Side-chain changes in an antibody Fv modelled against a DUF1902 protein

The target was a DUF1902 domain-containing protein from Candidatus Competibacteraceae.

Target sequence: MTTLEIRAIWDDEAQVWYSVSDEVPGLCVEARTLDELIDIATALTPELLEANRMTPVDPVQLHITAERTTLAKAA

Starting Fv, with VH and VL each numbered sequentially: VH: QVQLQESGPGLVKPSQTLSLTCSFSGFSSDDYGNALGWIRQPSGKGLEWLAHILQLRKKFYNPSLKSRLTISKDTSKNQVSLKITSVTAADTAVYFCARIDLFFQIIDDWGQGTLVTVSS VL: DIQMTQSTSSLSASVGDRVTITCRASQDIKNFLSWYQQKPGKAVKLLIYYADSLESGVPSRFSGSGSGTDYTLTISSLQQEDFATYFCLQFLGQSITFGQGTKLEIK

Modelled complex:
């Protein structure tokens, strides 16, 4: 089993989650929700690995960490 | 058939804002992996990536120029635009619109380029 | 940020010559290196992607090699139409960086 690291980052300007990964090159996914991002990344990763001539041990596990910064206003 | 056509002012005075538009066809900017970007080349010099914009409008900018750049996309008109504020003679260049393939991490298609001169 | 260096700014060569152009990255770019051809008045053309993959419609006299930080474009037998400027491009992360370009001139 191969575990690949993916970071999901919230872009407040674009109002989307986007992916960053050194281990899945070409995985530049955007989505409006984190769940959508995970679904798209899961579907595309095998195709991207094949296109980039990578042959990881099957099954491939995605470890996804999410980052979002928000403001909390004092009442 | 992919086509990219830049449109620009030709001549801009120092300290003004440079505005560029690219009309594109033959692909959907809403398809995964199709980003639109801007690259420039001063006369006799190398190429410099300026910015690109993804399908849902996540934007990436050249860090050395980021404070002066704004990229935007109008999907209904199939256009991508770039603004550069506070221009100087160093911004004189040929400006290229490009289709960037994020899947293969290449620049698939380039426009012919448009010359912008910054001069008094 | 990743720097790309093409140390040779121009080369003179004759038709039939074997030509090599080298590009160096400031860090490992994992073969995410592509080569482009630029001629005056023509659209920039992709030649090689992923370090060694030949783009469709590009003549087989063009080839790419290298890995890690060092990459090479080779033209095995130079033709008249190959006199142009060649540059490399890296696109591993969020930024795109170009080599300075190498102008290939007729001797």
């Amino acid at each position: 089993m191969t575990t690949l690291e993916i970071r999901a980052i919230w872009d407040d300007e674009a109002q989307v989650w986007y992916s960053v990964s050194d281990e899945v090159p070409g995985l530049c996914v955007e989505a409006r929700t984190l769940d959508e991002l995970i679904d798209i990344a899961t579907a595309l990763t095998p195709e991207l690995l094949e296109a980039n001539r990578m042959t990881p041990v099957d099954p491939v596990q995605l470890h996804i960490t999410a980052e979002r910064t928000t403001l909390a206003k004092a009442a | 058939q992919v086509q990219l056509q830049e449109s620009g002012p030709g001549l801009v005075k120092p300290s003004q804002t440079l505005s560029l538009t690219c009309s594109f066809s033959g692909f959907s900017s809403d398809d995964y992996g199709n980003a639109l970007g801007w690259i420039r080349q001063p006369s006799g010099k190398g190429l410099e990536w300026l910015a690109h914009i993804l399908q849902l409008r996540k934007k990436f900018y050249n860090p050395s120029l980021k404070s002066r750049l704004t990229i935007s996309k109008d999907t209904s008109k199939n256009q991508v635009s770039l603004k550069i504020t506070s221009v100087t003679a160093a911004d004189t260049a040929v400006y290229f619109c490009a289709r960037i393939d994020l899947f293969f991490q290449i620049i698939d298609d380039w426009g012919q380029g448009t010359l912008v001169t910054v001069s008094s | 940020d990743i720097q790309m260096t093409q140390s040779t700014s121009s080369l003179s060569a004759s038709v039939g010559d074997r030509v090599t152009i080298t590009c160096r990255a400031s860090q490992d770019i994992k073969n995410f290196l592509s080569w482009y051809q630029q001629k005056p008045g023509k659209a920039v053309k992709l030649l090689i992607y992923y370090a060694d993959s030949l783009e469709s419609g590009v003549p087989s006299r063009f080839s790419g090699s290298g890995s890690g930080t060092d990459y090479t474009l080779t033209i095995s037998s130079l033709q008249q139409e190959d006199f142009a400027t060649y540059f490399c491009l890296q696109f591993l992360g969020q930024s795109i960086t170009f080599g300075q370009g190498t102008k290939l001139e007729i001797k």

All structures and binding outcomes described here were computed, and none was measured.

The VH L54A mutant was predicted to bind about as well as its parent, the starting Fv. Leu54 had rested against target Glu30, which alanine hardly reached, suggesting that this contact contributed little.

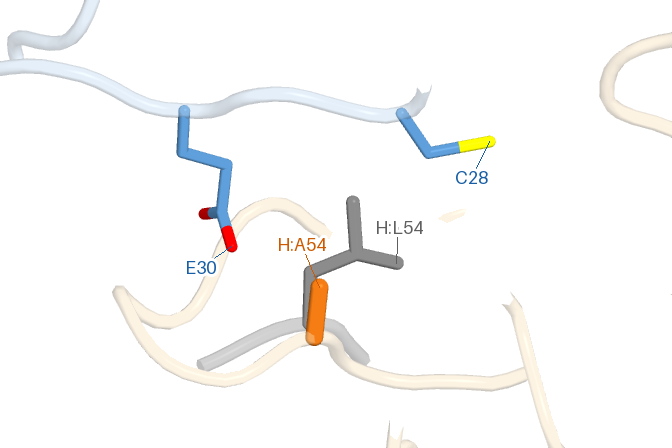
VH L54A near target Cys28 and Glu30, with the old side chain gray, the new one orange and target residues blue. Throughout, dashed lines are the polar contacts of just the one model drawn; the text counts only contacts that most of the models share.

Combining VH Y32F and F103Y with VL Q94L made no appreciable difference to predicted binding. VH Phe32 added target Ile40 to the existing contacts with Val29 and Leu44. VH Tyr103 hydrogen-bonded to target Glu47 and exchanged Ala51 for Leu44, while VL position 94 remained peripheral.

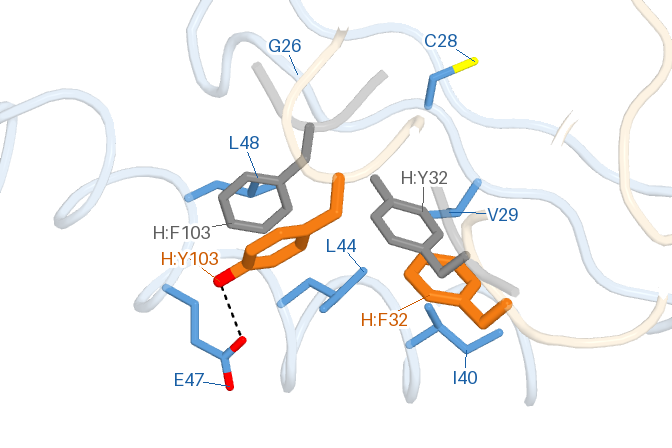
VH F103Y and Y32F beside target Val29, Ile40, Leu44, Glu47 and Leu48.

Introducing VH F103M and Q105L with VL F32Y and S53N produced no shift in computed binding. VH Met103 kept target Leu48 and Ala51 but lost Glu47, and VH Leu105 traded a hydrogen bond to the target Gly26 backbone for contact with Pro25. Both VL replacements preserved their predecessors' contacts.

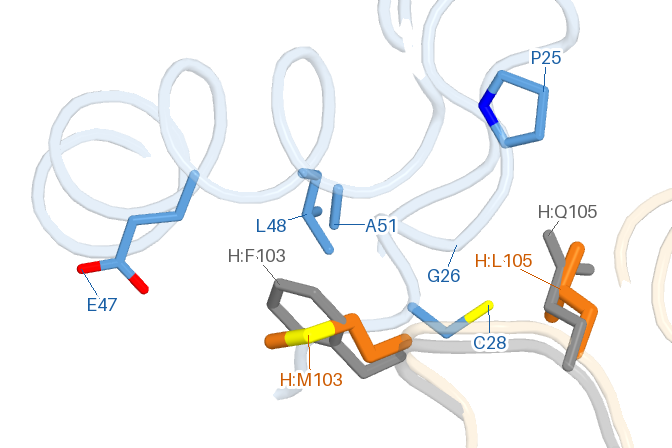
VH F103M and Q105L near target Pro25, Gly26, Leu48 and Ala51.

Together, VH Y32R and F60L and VL F32L and Y50L left the modelled affinity essentially unchanged. VH Arg32 lay against target Val29 and Ile40, and VH Leu60 lost a marginal contact. VL Leu32 relinquished target Asn52, while VL Leu50 lost Arg53 and a hydrogen bond to the Asn52 backbone. The contacts did not explain this tolerance.

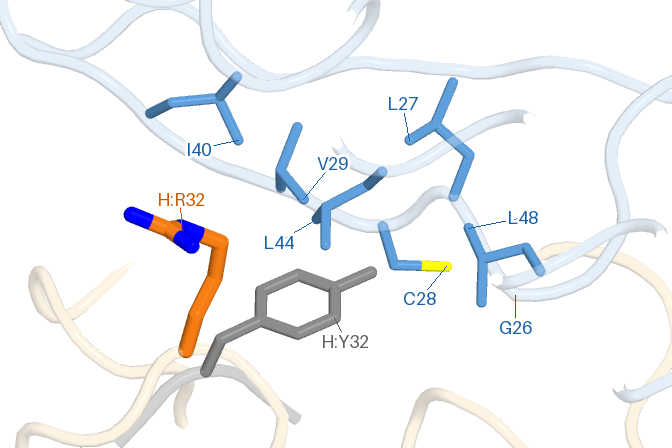
VH Y32R near target Val29, Ile40 and Leu44.

The mutant carrying VH Y32H, L56R, L102F and F104L was expected to bind more tightly than the parent. His32 touched target Val29, Ile40 and Leu44, and Phe102 retained Cys28, while Leu104 made no persistent contact. Arg56 kept a backbone hydrogen bond to target Glu30 but approached the similarly charged target Arg32. Neighbouring VH Leu54 gained target Cys28 and Val29, and VH Arg57 gained Ala14. Closer packing may have helped, although no single edit could be credited. This mutant became the parent.

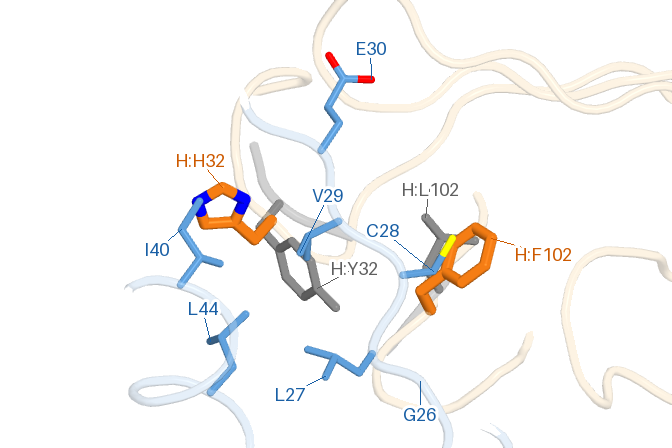
VH Y32H and L102F beside target Cys28, Val29, Ile40 and Leu44.

For VH H32Y, R56L and R57G, the predicted consequence was negligible. Gly57 largely withdrew from the target, but Leu56 covered target Val16, Glu30, Ala31 and Arg32, and Tyr32 hydrogen-bonded to the target Cys28 backbone. These gains, with relief of charge repulsion, may have offset the loss.

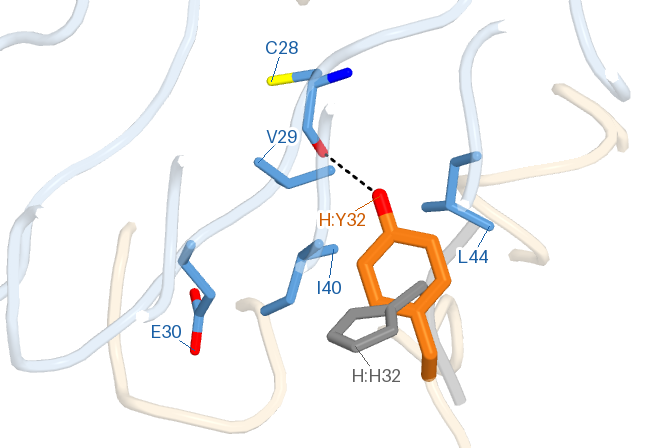
VH H32Y near target Cys28, Val29, Ile40 and Leu44.

Introducing VH R57G alone brought a decline in predicted binding. Glycine kept the backbone hydrogen bond to target Glu30 but could not reproduce arginine's packing against Ala14 and Val16. That packing apparently outweighed repulsion from target Arg32, and its loss may have been covered by Leu56 in the preceding mutant.

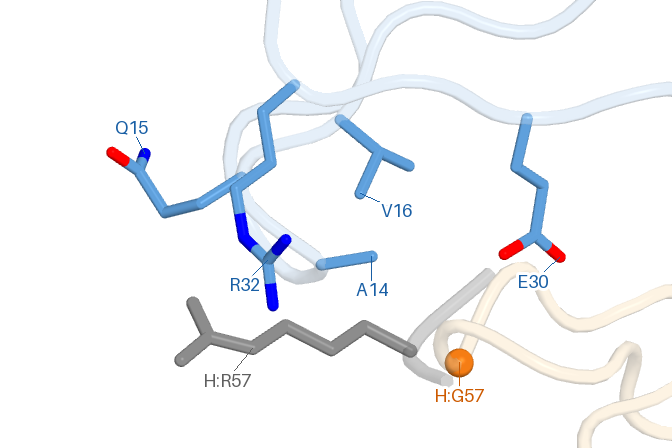
VH R57G near target Ala14, Val16, Glu30 and Arg32.

VH R56K and R57E with VL F32L weakened the modelled interaction. VH Lys56 gained packing on target Val16, Glu30 and Ala31, and VL Leu32 kept its contacts. VH Glu57, however, only grazed target Ala14 and Glu30 and lost the backbone hydrogen bond, perhaps because its charge suited this acidic strand poorly.

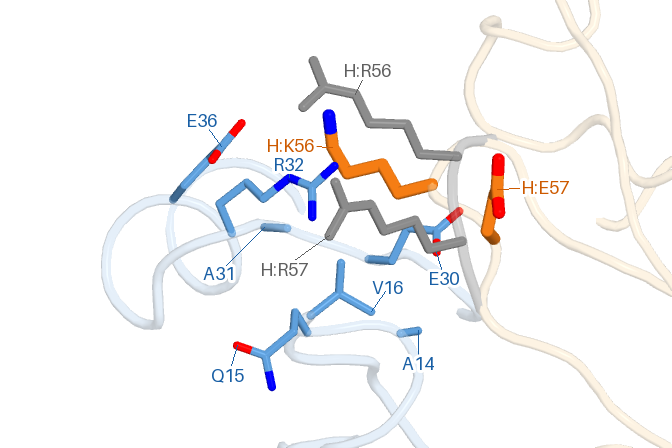
VH R56K and R57E near target Ala14, Val16, Glu30 and Ala31.

The mutant combining VH F102N with VL F32Y and Q94V was expected to match the parent in affinity. VH Asn102 replaced packing on target Cys28 with a hydrogen bond to its backbone, and VL Tyr32 added one to target Asn52. VL Val94 remained marginal. The polar gains may have balanced lost packing, including that on target Val29.

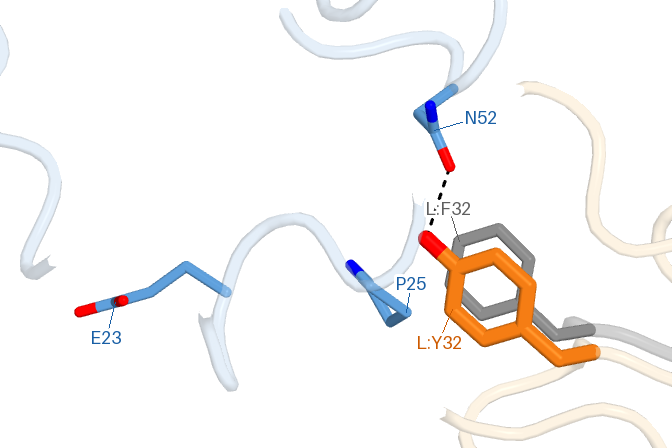
VL F32Y beside target Glu23, Pro25 and Asn52.

For VH F60L and Q105L with VL Y50V, the computed consequence was a large loss of binding. VH Leu60 gave up target Tyr18 and Cys28, VH Leu105 lost the hydrogen bond to Gly26, and VL Val50 scarcely reached Asn52 and lost Arg53. Leucine had been tolerated at each position in earlier combinations, so the losses may have been cumulative or dependent on the parent.

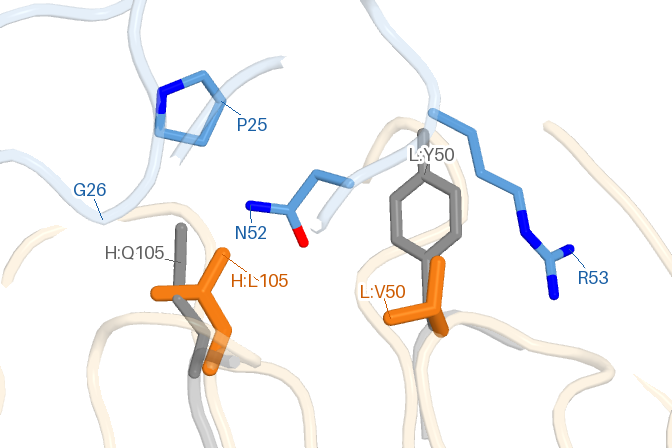
VH Q105L and VL Y50V near target Pro25, Gly26, Asn52 and Arg53.

Introducing VH G33R improved predicted binding, and the edit was carried forward. Neither residue made a lasting target contact, although VH Phe102 gained target Gly26 and VH Phe103 exchanged Leu44 for Glu47. Attraction to the acidic target or a less flexible loop was plausible, but the contacts established neither.

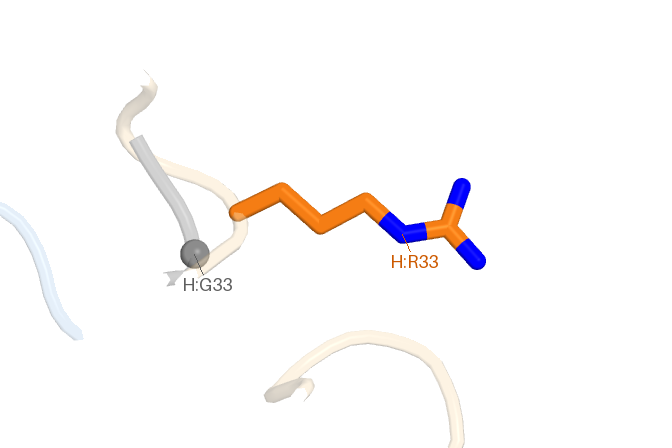
VH G33R, with no target residue close enough to be drawn.

VH R57K and F103P with VL F32L greatly weakened the modelled interaction, and the Fv shifted on the target. VH Pro103 touched only target Leu44, abandoning Glu47, Leu48 and Ala51. VH Lys57 hardly engaged the target, and VL Leu32 lost Asn52. Since methionine and tyrosine had been tolerated at VH 103, proline's short reach and constrained backbone may have contributed.

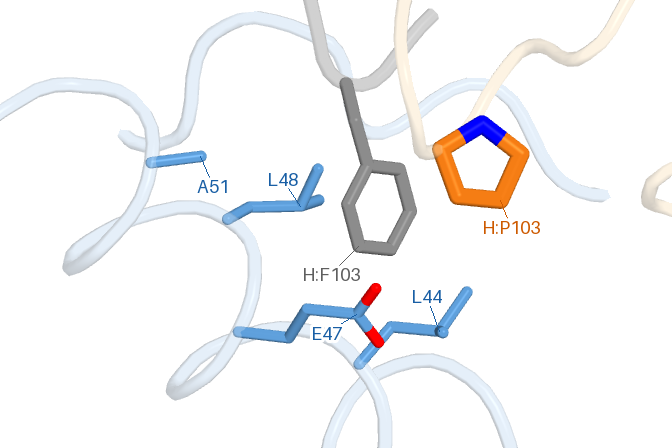
VH F103P beside target Leu44, Glu47, Leu48 and Ala51.

The VH R57G mutant of the new parent was predicted to bind far less tightly. Packing on target Ala14 and Val16 was again lost, this time with the backbone hydrogen bond to Glu30. VH His32, Phe60 and Phe102 also lost contacts, suggesting a wider loosening.

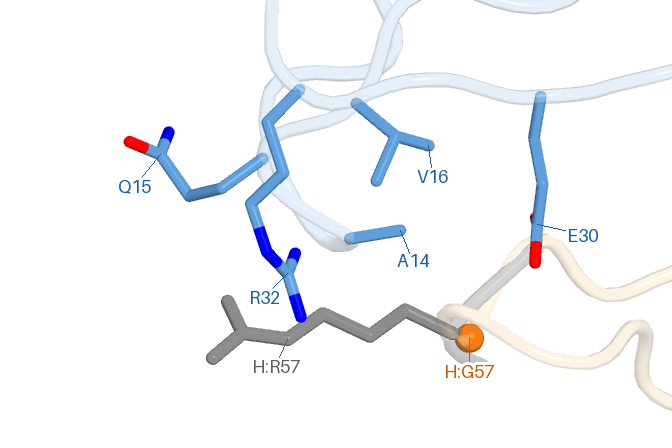
VH R57G near target Ala14, Val16 and Glu30.

For VL Y50P, the predicted consequence was a loss of affinity. Tyrosine had lain against target Arg53, whereas proline made no sustained contact. Leucine, tolerated earlier, had still reached target Asn52, so some contact with this loop appeared to matter.

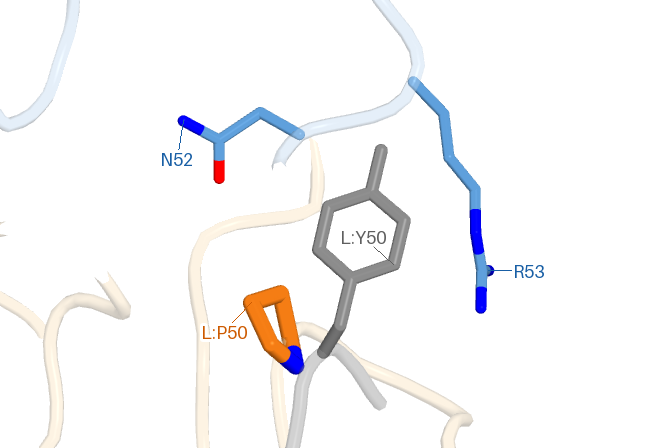
VL Y50P near target Asn52 and Arg53.

Introducing VL K30R produced no real shift in computed binding. Arginine hydrogen-bonded to the target Asp22 backbone, where lysine had made no stable contact, but this bond was apparently insufficient alone.

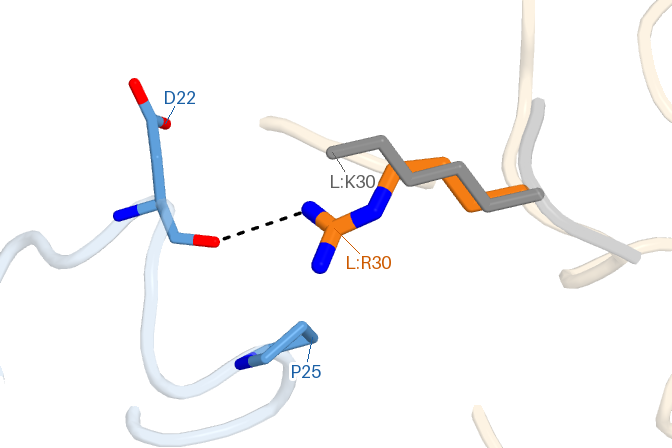
VL K30R near target Asp22 and Pro25.

VH R57G, F60Y and D108A with VL N31K markedly weakened the modelled interaction. VH Gly57 kept its backbone bond but lost target Ala14 and Val16, and VH Tyr60 only brushed Tyr18. The other edited positions lay off the interface. R57G alone could have accounted for a decline this large.

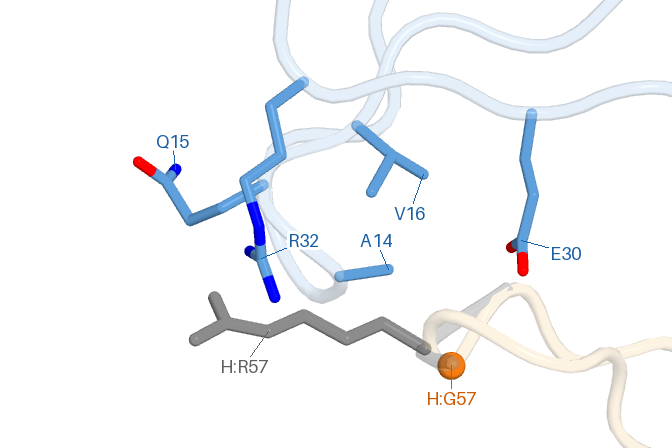
VH R57G near target Ala14, Val16, Glu30 and Arg32.

The mutant carrying VH Q55R, R56M, K58E and F102M was expected to bind far more weakly than the parent. No reliable binding arrangement emerged, so its contacts could not be assigned. Lys58 had formed a salt bridge with target Asp11 and lain against Tyr18 and Glu30. Reversing its charge among these acids was a plausible, but not isolated, cause.

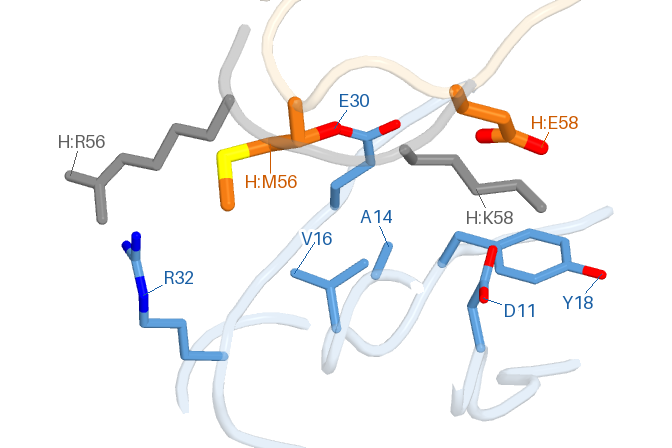
VH K58E and R56M near target Asp11, Val16, Tyr18 and Glu30.

For VH Q55S with VL K30R and F32Y, the predicted consequence was a gain, and all were retained. VH Ser55 hydrogen-bonded to target Glu30 through both backbone and side chain, VL Arg30 to the backbone of Asp22 and Glu23, and VL Tyr32 to Asn52. VH Arg33 now formed a salt bridge with target Glu47, although VL Asp52 lost its bridge to Arg53. K30R alone and F32Y in other combinations had been neutral, implicating Q55S or a joint effect.

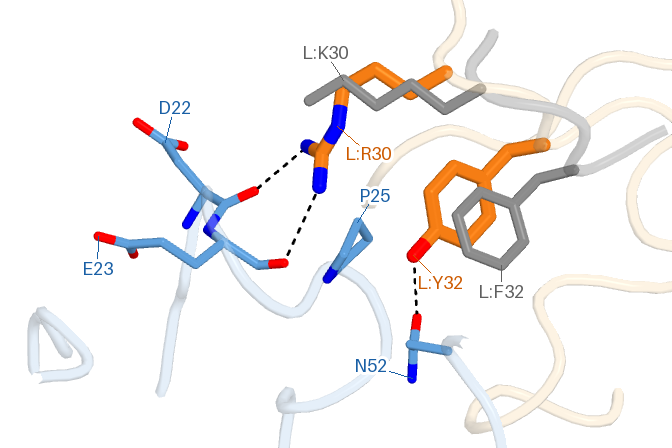
VL F32Y and K30R beside target Asp22, Glu23, Pro25 and Asn52.

This mutant was the best overall, with a confidently modelled interface and predicted binding far stronger than that of the starting Fv. It carried VH Y32H, G33R, Q55S, L56R, L102F and F104L, and VL K30R and F32Y.

Final sequence: VH: QVQLQESGPGLVKPSQTLSLTCSFSGFSSDDHRNALGWIRQPSGKGLEWLAHILSRRKKFYNPSLKSRLTISKDTSKNQVSLKITSVTAADTAVYFCARIDFFLQIIDDWGQGTLVTVSS VL: DIQMTQSTSSLSASVGDRVTITCRASQDIRNYLSWYQQKPGKAVKLLIYYADSLESGVPSRFSGSGSGTDYTLTISSLQQEDFATYFCLQFLGQSITFGQGTKLEIK

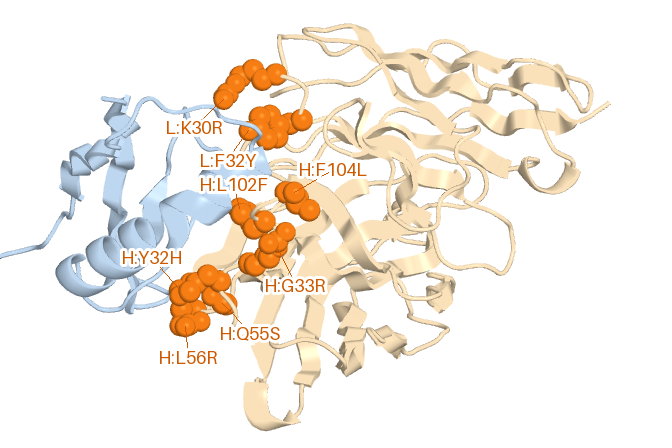
The final complex, with the target pale blue, the Fv pale orange and side chains differing from the start as orange spheres.

Overall, the predictions favored a binder that followed the target strand at Glu30 with backbone hydrogen bonds from VH 55 to 58 and offered basic residues to the acidic surface. VH Lys58 paired with target Asp11, VH Lys59 with Glu13 and VH Arg33 with Glu47. Arginine at VH 57 had the clearest support from single edits, although its side-chain packing was not evident in the final model.

The nonpolar surface was served by VH His32 on target Val29, Ile40 and Leu44, VH Phe60 on Tyr18 and Cys28, VH Phe102 on Cys28, and a large side chain at VH 103 along the helix. VH 32 and 102 tolerated varied chemistry. The target loops suited VL Tyr32 at Pro25 and Asn52, VL Tyr50 at Arg53, and hydrogen-bond donors at VH 55 and VL 30. The predictions disfavored proline at VL 50 and uncompensated glycine at VH 57 and, less certainly, proline at VH 103 and acidic residues at VH 57 or 58.